Client: The target is the yeast protein YLR179C: MSSAIVAKLNKEDIIKDTVKDLAFEILGELSVSYVDSDDIKLGNPMPMEATQAAPTIKFTPFDKSQLSAEDKLALLMTDPDAPSRTEHKWSEVCHYIITDIPVEYGPGGDIAISGKGVVRNNYIGPGPPKNSGYHRYVFFLCKQPKGADSSTFTKVENIISWGYGTPGAGAYDYIKENNLQLVGANYYMVENTTVDFNYDM

The starting antibody Fv, numbered sequentially along each chain, is: VH: QVQLVQSGAEVKKPGSSVKVSCKASGYTFTSYDMHWVRQAPGQGLEWIGAISPYSGKTAYNQKFKGRATITADKSTSTAYMELSSLRSEDTAVYYCAKDLWGYSYGFDYWGQGTLVTVSS VL: QIQLTQSPSSLSASVGDRVTITCSASSSVSYMYWYQQKPGKAPKAWIYYTSNLASGVPSRFSGSGSGTDYTLTISSLQPEDFATYYCQQYHSYPLTFGGGTKVEIK

This is the structural model for those sequences.
């Protein structure tokens, strides 16, 4: 199960472009769903208008013994393709950060990610530049270090390059700097081909 | 680097028209909406309208509908705003401003401004 | 259209003071945007999506709020923060700005 997820992420360059040399192990399925849309299926295209409200996010571990009740989880959402897949001067763009998510199982054996923990950066829906092609919108679920004080985690005050000031900086740097352990991933693609103004305003 | 360079200051008589240009460089012109904002002396900011250089579609503040015309030339990466039937209260600095990513991200770059003085 | 009311219209404060500027919308908006303008200059992007600082903005600035009520806060006012600050909504057309808050250093 984890090897199929890793193979898909590799095929679409998510590992090369965003995970880089981080050691990681995918411990479960990260589910992302939007109202009135199909569930995210590792890189499917999504209509931009369907992704503007914050999604429902859940995590289903392959083996519950790999997470303890004392663990806390962090969710990250990033766009490595700003302004486009071939030009990265604003990459990566921070779209969502939730920390201190408790490991608490619902009836289906899943952990609620959205609506739990502490929102550090509010959800910002995909807004790729017009005619810039598809952007990848990548979700990472991480395990926080045992006993970590999340108030000391990096404060992301500028979404461009996650505030690091270096084009291409983002989720990798945040994960590494805060000693997070990557345990889940998912992504979808959005493009902006047209924007109609309200011409009778 | 992103630059928006506007045409120079103009002095106009009431009843005439003015056309301000805004030449963009350092980014893909057709990927981002271009907005026009004005500021009368000592006053706040007022949105005039916008254009998608990709589609050519425009939106106007109702206050200026019928007097303002916003256009874009893809081949020169230049946006234009024309204001007709000028009045003394149209005296202002006129700015072009680039949309951050074409979807409610705000204005990340502004032109230097063009002073339009309307006097008899 | 959505009207934005900034308060105060001007203020004078000492270096090191905490300064809070409010922006109230006539109907609910999803986000608020803020611009800094110095005399004789074009506005600069300052805060976008309510709480995100534009590139180069000092960490003493912060933004917050939701619905109809938004704030820009300077935790420790510095002499270079002398400027007029404008809020802006990008929720619906026509796009509108607040009337501005002029910040002067004593």
């Amino acid at each position: 199960m984890s090897s199929a997820i890793v193979a898909k992420l590799n095929k679409e360059d998510i590992i090369k472009d965003t995970v880089k040399d981080l050691a990681f192990e995918i411990l479960g399925e990260l589910s992302v769903s939007y109202v009135d849309s199909d569930d995210i299926k590792l890189g499917n295209p999504m209509p931009m208008e369907a992704t503007q409200a914050a999604p429902t996010i859940k995590f289903t571990p392959f083996d519950k013994s790999q997470l303890s009740a004392e663990d806390k989880l962090a969710l990250l959402m990033t766009d490595p393709d700003a302004p486009s897949r071939t030009e990265h001067k604003w990459s990566e763009v921070c779209h969502y950060i939730i920390t201190d998510i408790p490991v608490e199982y619902g009836p289906g054996g899943d952990i609620a990610i959205s609506g739990k923990g502490v929102v550090r950066n509010n959800y910002i829906g995909p807004g790729p530049p017009k005619n810039s092609g598809y952007h990848r919108y990548v979700f990472f679920l991480c395990k926080q270090p045992k006993g970590a004080d999340s108030s000391t985690f990096t404060k992301v005050e500028n979404i461009i390059s996650w505030g690091y000031g270096t084009p291409g900086a983002g989720a990798y740097d945040y994960i590494k700097e805060n000693n997070l352990q990557l345990v889940g991933a998912n992504y979808y693609m959005v493009e902006n081909t047209t924007v109609d103004f309200n011409y009778d305003m | 680097q992103v630059q928006l360079v506007q045409s120079g200051a103009e002095v106009k008589k009431p009843g005439s028209s003015v056309k301000v240009s805004c030449k963009a460089s350092g980014y893909t012109f057709t990927s981002y909406d271009m907005h026009w904002v004005r500021q009368a002396p000592g006053q706040g900011l007022e949105w005039i309208g916008a254009i998608s250089p990709y589609s050519g579609k425009t939106a106007y503040n109702q206050k200026f509908k019928g007097r303002a015309t916003i256009t874009a030339d893809k081949s020169t990466s230049t946006a234009y705003m024309e204001l007709s039937s000028l009045r003394s209260e149209d005296t202002a600095v006129y700015y072009c401003a680039k949309d951050l990513w074409g979807y409610s991200y705000g204005f990340d770059y502004w032109g230097q401004g063009t002073l339009v003085t309307v006097s008899s | 259209q959505i009207q934005l009311t900034q308060s105060p219209s001007s203020l004078s404060a000492s270096v090191g003071d905490r300064v809070t500027i409010t922006c109230s919308a006539s109907s609910s908006v999803s986000y608020m945007y803020w611009y800094q303008q110095k005399p004789g200059k074009a506005p600069k992007a300052w805060i976008y999506y309510t709480s995100n600082l534009a590139s180069g903005v000092p960490s003493r600035f912060s933004g917050s709020g939701s619905g109809t009520d938004y704030t820009l806060t300077i935790s420790s006012l510095q002499p270079e923060d002398f400027a007029t600050y404008y809020c802006q909504q990008y929720h619906s057309y026509p796009l509108t700005f607040g009337g501005g808050t002029k910040v002067e250093i004593k």

Consultant: Every structure and change in binding here is a computer prediction, not a measurement.

Client: Round 1 makes H:Y32F, H:K98L and H:Y105S, where H: and L: mark the binder's heavy and light chains and target residues go unprefixed. Which way would binding move?

Consultant: Downward, the model predicts. Originally, H:Y32 rests against W90 and P129, while H:Y105 lies on I124 and G127 and hydrogen-bonds to the G125 backbone. H:K98 has no lasting contact. Serine probably cannot fill the tyrosine's place, but the variant cannot be placed reliably, so the cause is uncertain. The starting design remains the parent, the one to beat.

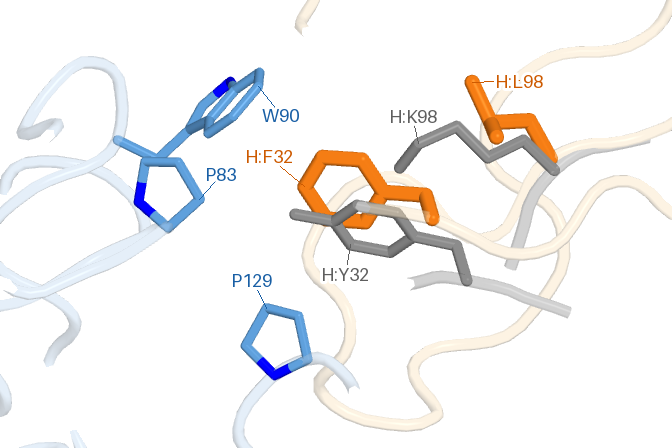
H:Y32F and H:K98L near P83, W90 and P129, with old side chains gray, new ones orange and target residues blue. Only one of the repeated predictions is pictured each time, with dashes for its possible hydrogen bonds; the description keeps to bonds found in a majority of the models.

Client: Is round 2, with H:S52N, H:Y54N and H:K57N, a weaker or stronger partner?

Consultant: Much stronger, by prediction. In CDR-H2, H:S52 hydrogen-bonds to K130; asparagine instead nestles against K130 and F197 and bonds to the backbone of T194 and V195. H:N57 trades a salt bridge with D196 for hydrogen bonds to that residue and the V195 backbone. H:N54 only grazes N131, where tyrosine packs. Short amides seem to suit this loop's accessible backbone, though no substitution earns the credit alone. All three carry forward.

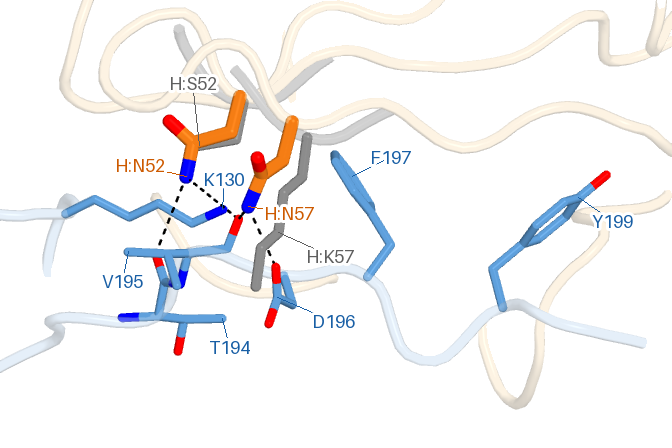
H:S52N and H:K57N with target K130, T194, V195, D196 and F197.

Client: With round 3's H:L100F and H:W101Y, does the binder become less sticky?

Consultant: Yes, far less sticky in the model. In the parent's CDR-H3, H:W101 presses against hydrophobic V93 and I159, while H:L100 has no regular partner. A smaller ring beside a bulkier neighbor might disturb the loop, but there is no trustworthy structure to show it. The parent stays.

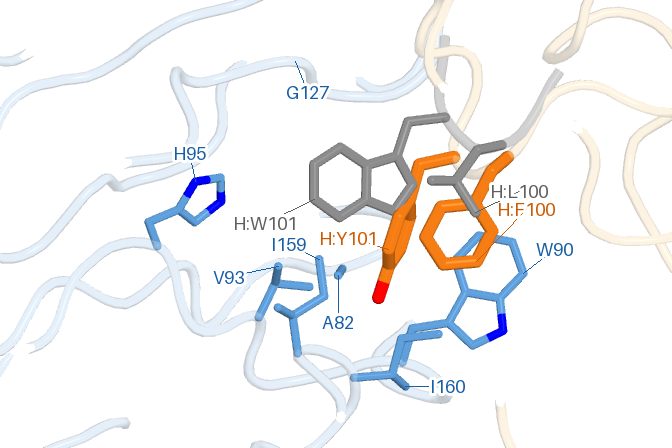
H:W101Y and H:L100F with target W90, V93, I159 and I160.

Client: Is round 4, H:W101Y with H:Y103W, bad news for binding?

Consultant: Yes, predicted binding suffers badly. This alters both the ring against V93 and I159 and the ring at H:103 against M48 and Q52. No dependable arrangement emerges, so the new contacts are unknown. Staying aromatic is apparently not enough, and neither substitution is kept.

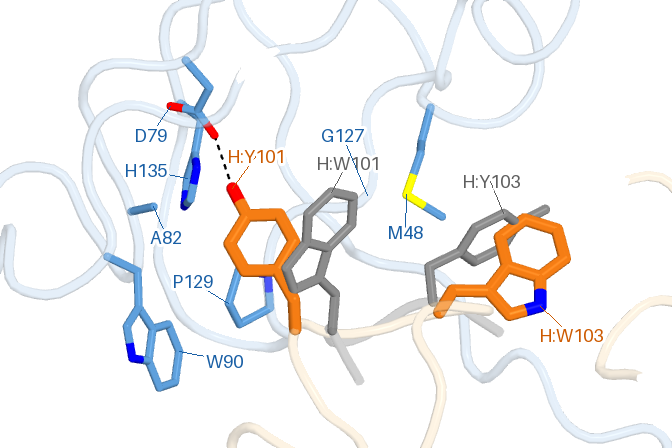
H:W101Y and H:Y103W with target M48, A82, W90 and P129.

Client: If round 5's variant were built, with H:D33Y, H:W101Y, L:S51Y and L:L53R, would it beat the parent?

Consultant: Probably not; it is expected to fall short, with some doubt. H:Y33 exchanges the K130 salt bridge for packing and hydrogen bonds around D196 and F197. H:Y101 keeps V93, leaves I159, meets A82, W90 and P129, and bonds to D79. From previously marginal positions, L:Y51 bonds to N121 and L:R53 pairs with E157. However, the binder shifts, parting H:G26 from K89 and H:S31 from P129 and K130, which may outweigh those gains. The parent stands.

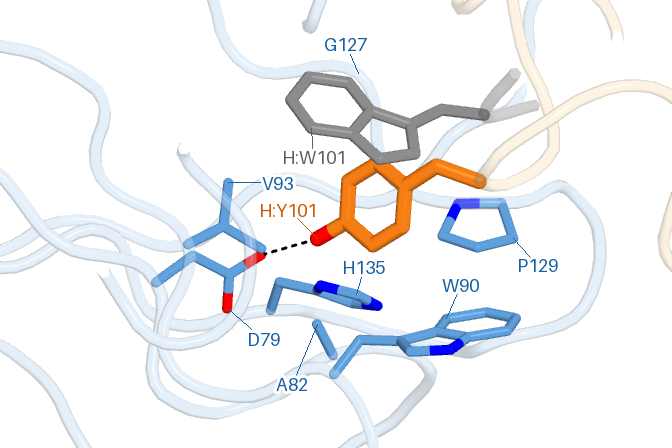
H:W101Y with target D79, A82, W90, V93 and P129.

Client: For round 6, identify the impact of H:D33Y, H:S104D, H:Y105H, L:S30R and L:T50A.

Consultant: Computed binding strength increases slightly. In CDR-H1, H:Y33 gives up the K130 salt bridge but lies along K130, D196 and F197, hydrogen-bonding to D196 and the F197 backbone. H:N52 switches from the T194 and V195 backbone to D196. H:H105 loses the tyrosine's backbone bonds to G125 through G127, L:R30 brushes Q52, and H:104 and L:50 remain without stable contacts. The gains plausibly just exceed the losses. This becomes the parent.

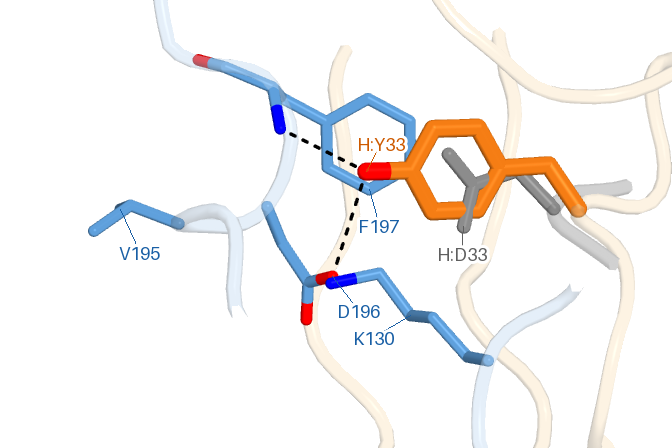
H:D33Y with target K130, V195, D196 and F197.

Client: Suppose the parent acquires H:L100F, L:Y49W and L:S92R in round 7. Where does binding go?

Consultant: Downward, most likely, according to the model. H:F100 finds I160 and L:R92 skims Y199, both from previously idle positions, while L:W49 covers I124 and I159 just as tyrosine does. The binder also moves, losing heavy-chain backbone bonds to K89, K130 and N131. The added bulk may pull CDR-H1 out of register. Nothing is kept.

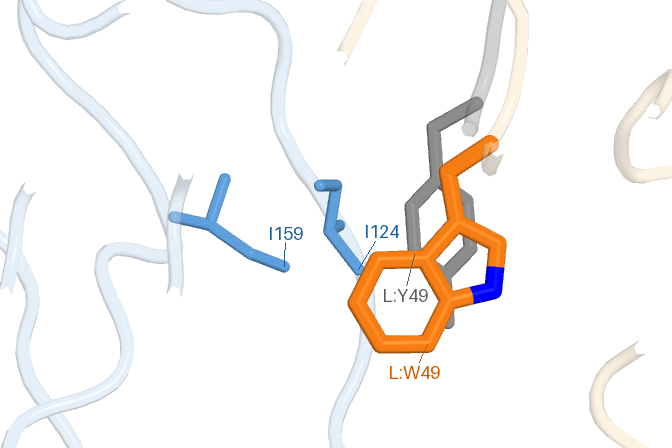
L:Y49W with target I124 and I159.

Client: Round 8 combines H:N54D, H:W101Y, H:Y103L, H:G106A and L:S92R. A weaker or stronger partner?

Consultant: Slightly weaker, it appears from the prediction. H:D54 turns a faint contact with N131 into a hydrogen bond, and L:R92 gains Y199 and a salt bridge to D200. CDR-H3 rearranges: H:101 leaves P129 for M48, N192, T194 and M201, while H:103 leaves Q52 for V93, G127 and I160. H:A106, like the glycine, has no firm contact, but might restrict the loop's shape. The parent is unchanged.

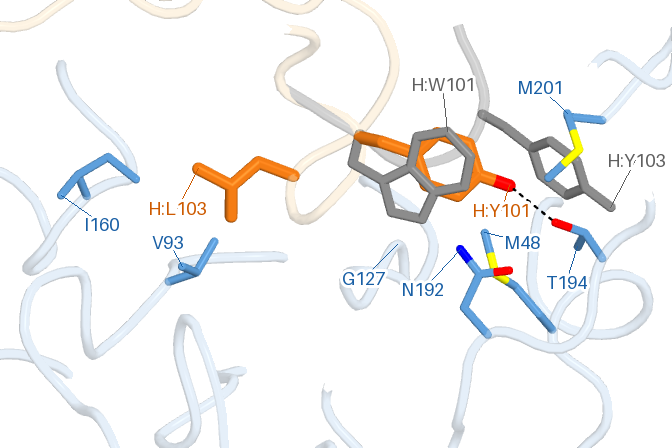
H:W101Y and H:Y103L with target M48, V93, G127, I160 and N192.

Client: Does round 9, with H:W101Y, H:Y103L, L:L53R and L:S92R, make the binder less sticky?

Consultant: No, it is predicted to become stickier. L:R53 in CDR-L2 keeps leucine's packing and backbone bond with E157 and adds a salt bridge. L:R92 in CDR-L3 reaches Y199 and pairs with D200, where serine holds nothing. H:101 moves from P129 to W90 and I160, H:103 moves from Q52 to V93 and G127, and H:D104 gains a backbone bond to G127. Matching the target's acidic loops with arginine is a plausible explanation. All four substitutions enter the parent.

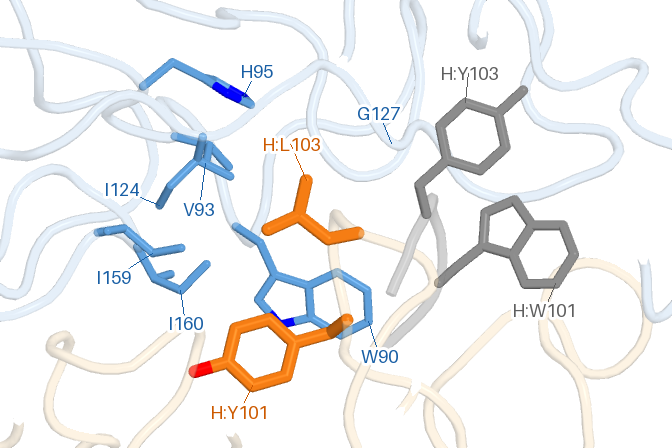
H:Y103L and H:W101Y with target W90, V93, G127 and I160, the old binder overlaid on the new pose.

Client: Are H:L100F, H:L103Y and L:R53L bad news in round 10?

Consultant: Yes, modelled binding suffers. H:F100 gains I159 and I160, but H:Y101 loses W90 and I160, suggesting that the rings compete for space. H:Y103 swings from V93 and G127 to M48, Q52 and T194. The H:D104 backbone bond and the E157 salt bridge both disappear. The parent stays.

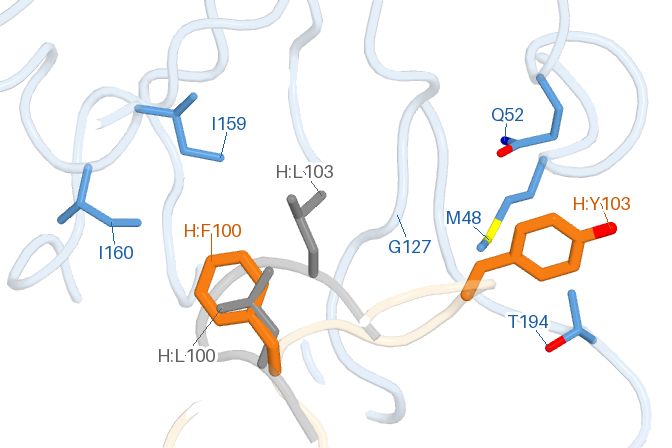
H:L103Y and H:L100F with target M48, Q52, I159 and I160, the old binder overlaid on the new pose.

Client: Would round 11's H:T30Q, L:S55Q and L:Y90I variant beat the parent if built?

Consultant: Probably not; it is predicted to fall short. H:Q30 loses threonine's backbone bond to N131. L:55 and L:90 remain at the fringes of N158 and M201, respectively. Elsewhere, L:R30 releases Q52 and H:D104 loses its G127 bond, so the cost may be partly indirect. None carries forward.

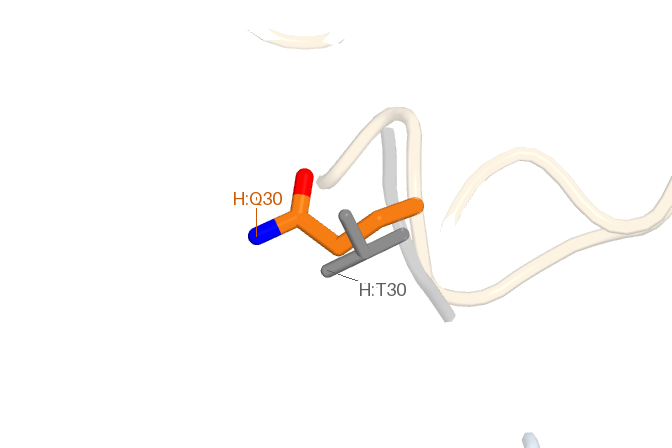
H:T30Q, with no target residue near enough to draw.

Client: What is the impact of L:S55N alone in round 12?

Consultant: Predicted binding strength decreases. Serine and asparagine both merely graze N158, so local contacts do not explain it. Farther away, H:Y101 leaves W90 and I160 and bonds to D79, while H:L103 slips off G127, hinting at an effect on CDR-H3. Serine stays.

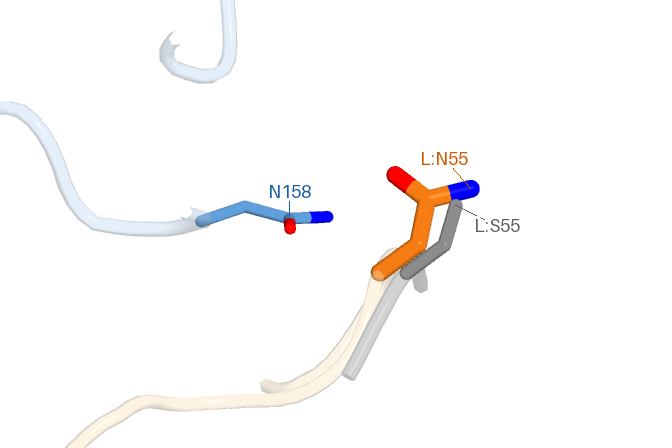
L:S55N beside target N158.

Client: If the parent takes on H:L100F, H:L103Y and H:H105E in round 13, which way does binding move?

Consultant: Sharply downward, in the prediction. H:F100 picks up I160, while H:Y103 abandons V93 and G127 for M48, Q52, Y199 and M201. H:Y101 loses W90, H:D104 its G127 bond, and L:R92 its hold on Y199. H:105 scarcely meets the target either way, though added negative charge could be unwelcome near the acidic tail. The parent is retained.

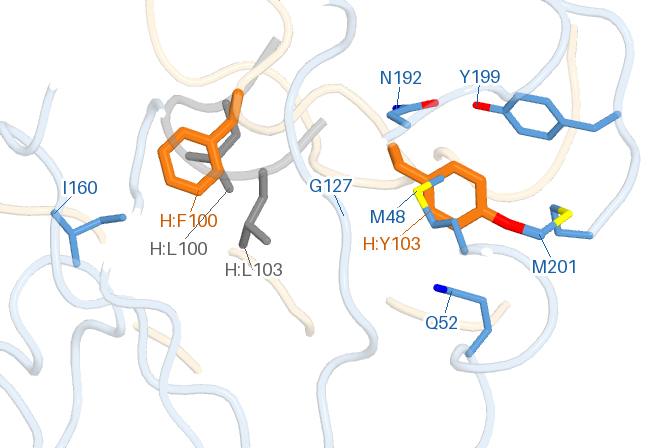
H:L103Y and H:L100F with target M48, Q52, I160, Y199 and M201, the old binder overlaid on the new pose.

Client: Is round 14's H:Y101W, H:L103Y and L:R53L variant weaker or stronger?

Consultant: Apparently neither; predicted binding is about even. H:W101 keeps W90 and I160 and adds A82, V93 and P129, while H:Y103 trades V93 and G127 for M48, Q52, T194 and M201. Broader packing may offset the lost E157 salt bridge and H:D104 bond. This variant is simply the round 6 design plus L:S92R, which points to that arginine as a main source of round 9's gain. The parent stays.

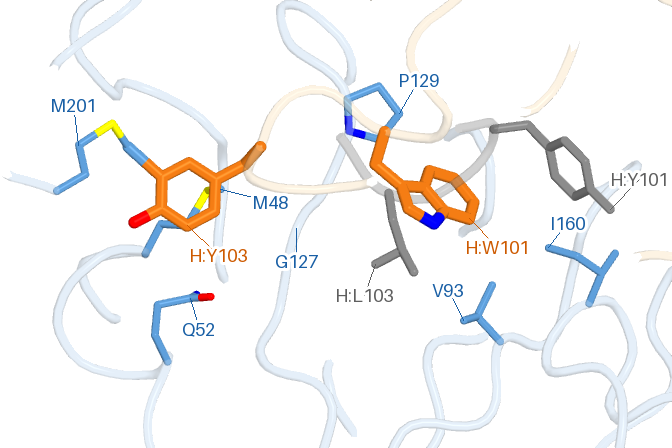
H:L103Y and H:Y101W with target M48, Q52, V93, P129 and I160, the old binder overlaid on the new pose.

Client: Which design is best overall?

Consultant: The round 9 design, which also carries the substitutions from rounds 2 and 6. It is predicted to bind far better than the start, with moderate confidence in its interface: VH: QVQLVQSGAEVKKPGSSVKVSCKASGYTFTSYYMHWVRQAPGQGLEWIGAINPNSGNTAYNQKFKGRATITADKSTSTAYMELSSLRSEDTAVYYCAKDLYGLDHGFDYWGQGTLVTVSS VL: QIQLTQSPSSLSASVGDRVTITCSASSSVRYMYWYQQKPGKAPKAWIYYASNRASGVPSRFSGSGSGTDYTLTISSLQPEDFATYYCQQYHRYPLTFGGGTKVEIK

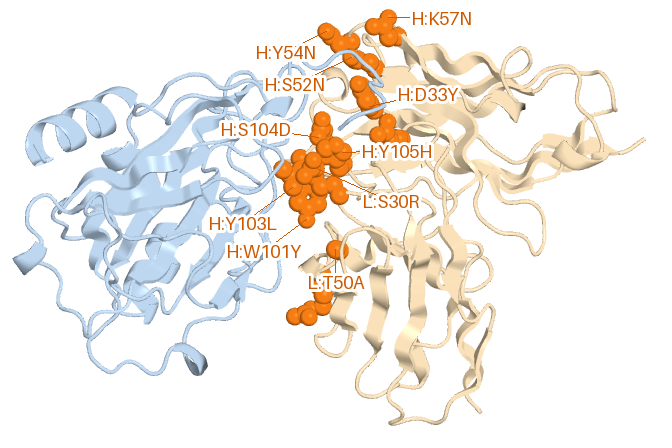
The final complex, with the target pale blue, the binder pale orange and side chains differing from the start as orange spheres.

Client: What does this target want from a binder?

Consultant: The predictions favor a close fit to its tail: asparagines at H:52 and H:57 bonding to D196, tyrosines at H:33 and L:93 against F197, and arginine at L:92 pairing with D200. Arginine at L:53 complements E157 but seems optional.

The hydrophobic patch around W90, V93 and I160 favors an aromatic residue at H:101, chosen together with H:103. Tyrosine with leucine, or tryptophan with tyrosine, can serve, whereas every variant pairing H:Y101 with an aromatic H:103 appears to fare worse.

The predictions also favor preserving CDR-H1's backbone bonds to K89, K130 and N131. They argue against L:S55N and cast suspicion on H:L100F, which occurs only in losing variants, though never alone. New contacts seem not to pay when they unseat these loops.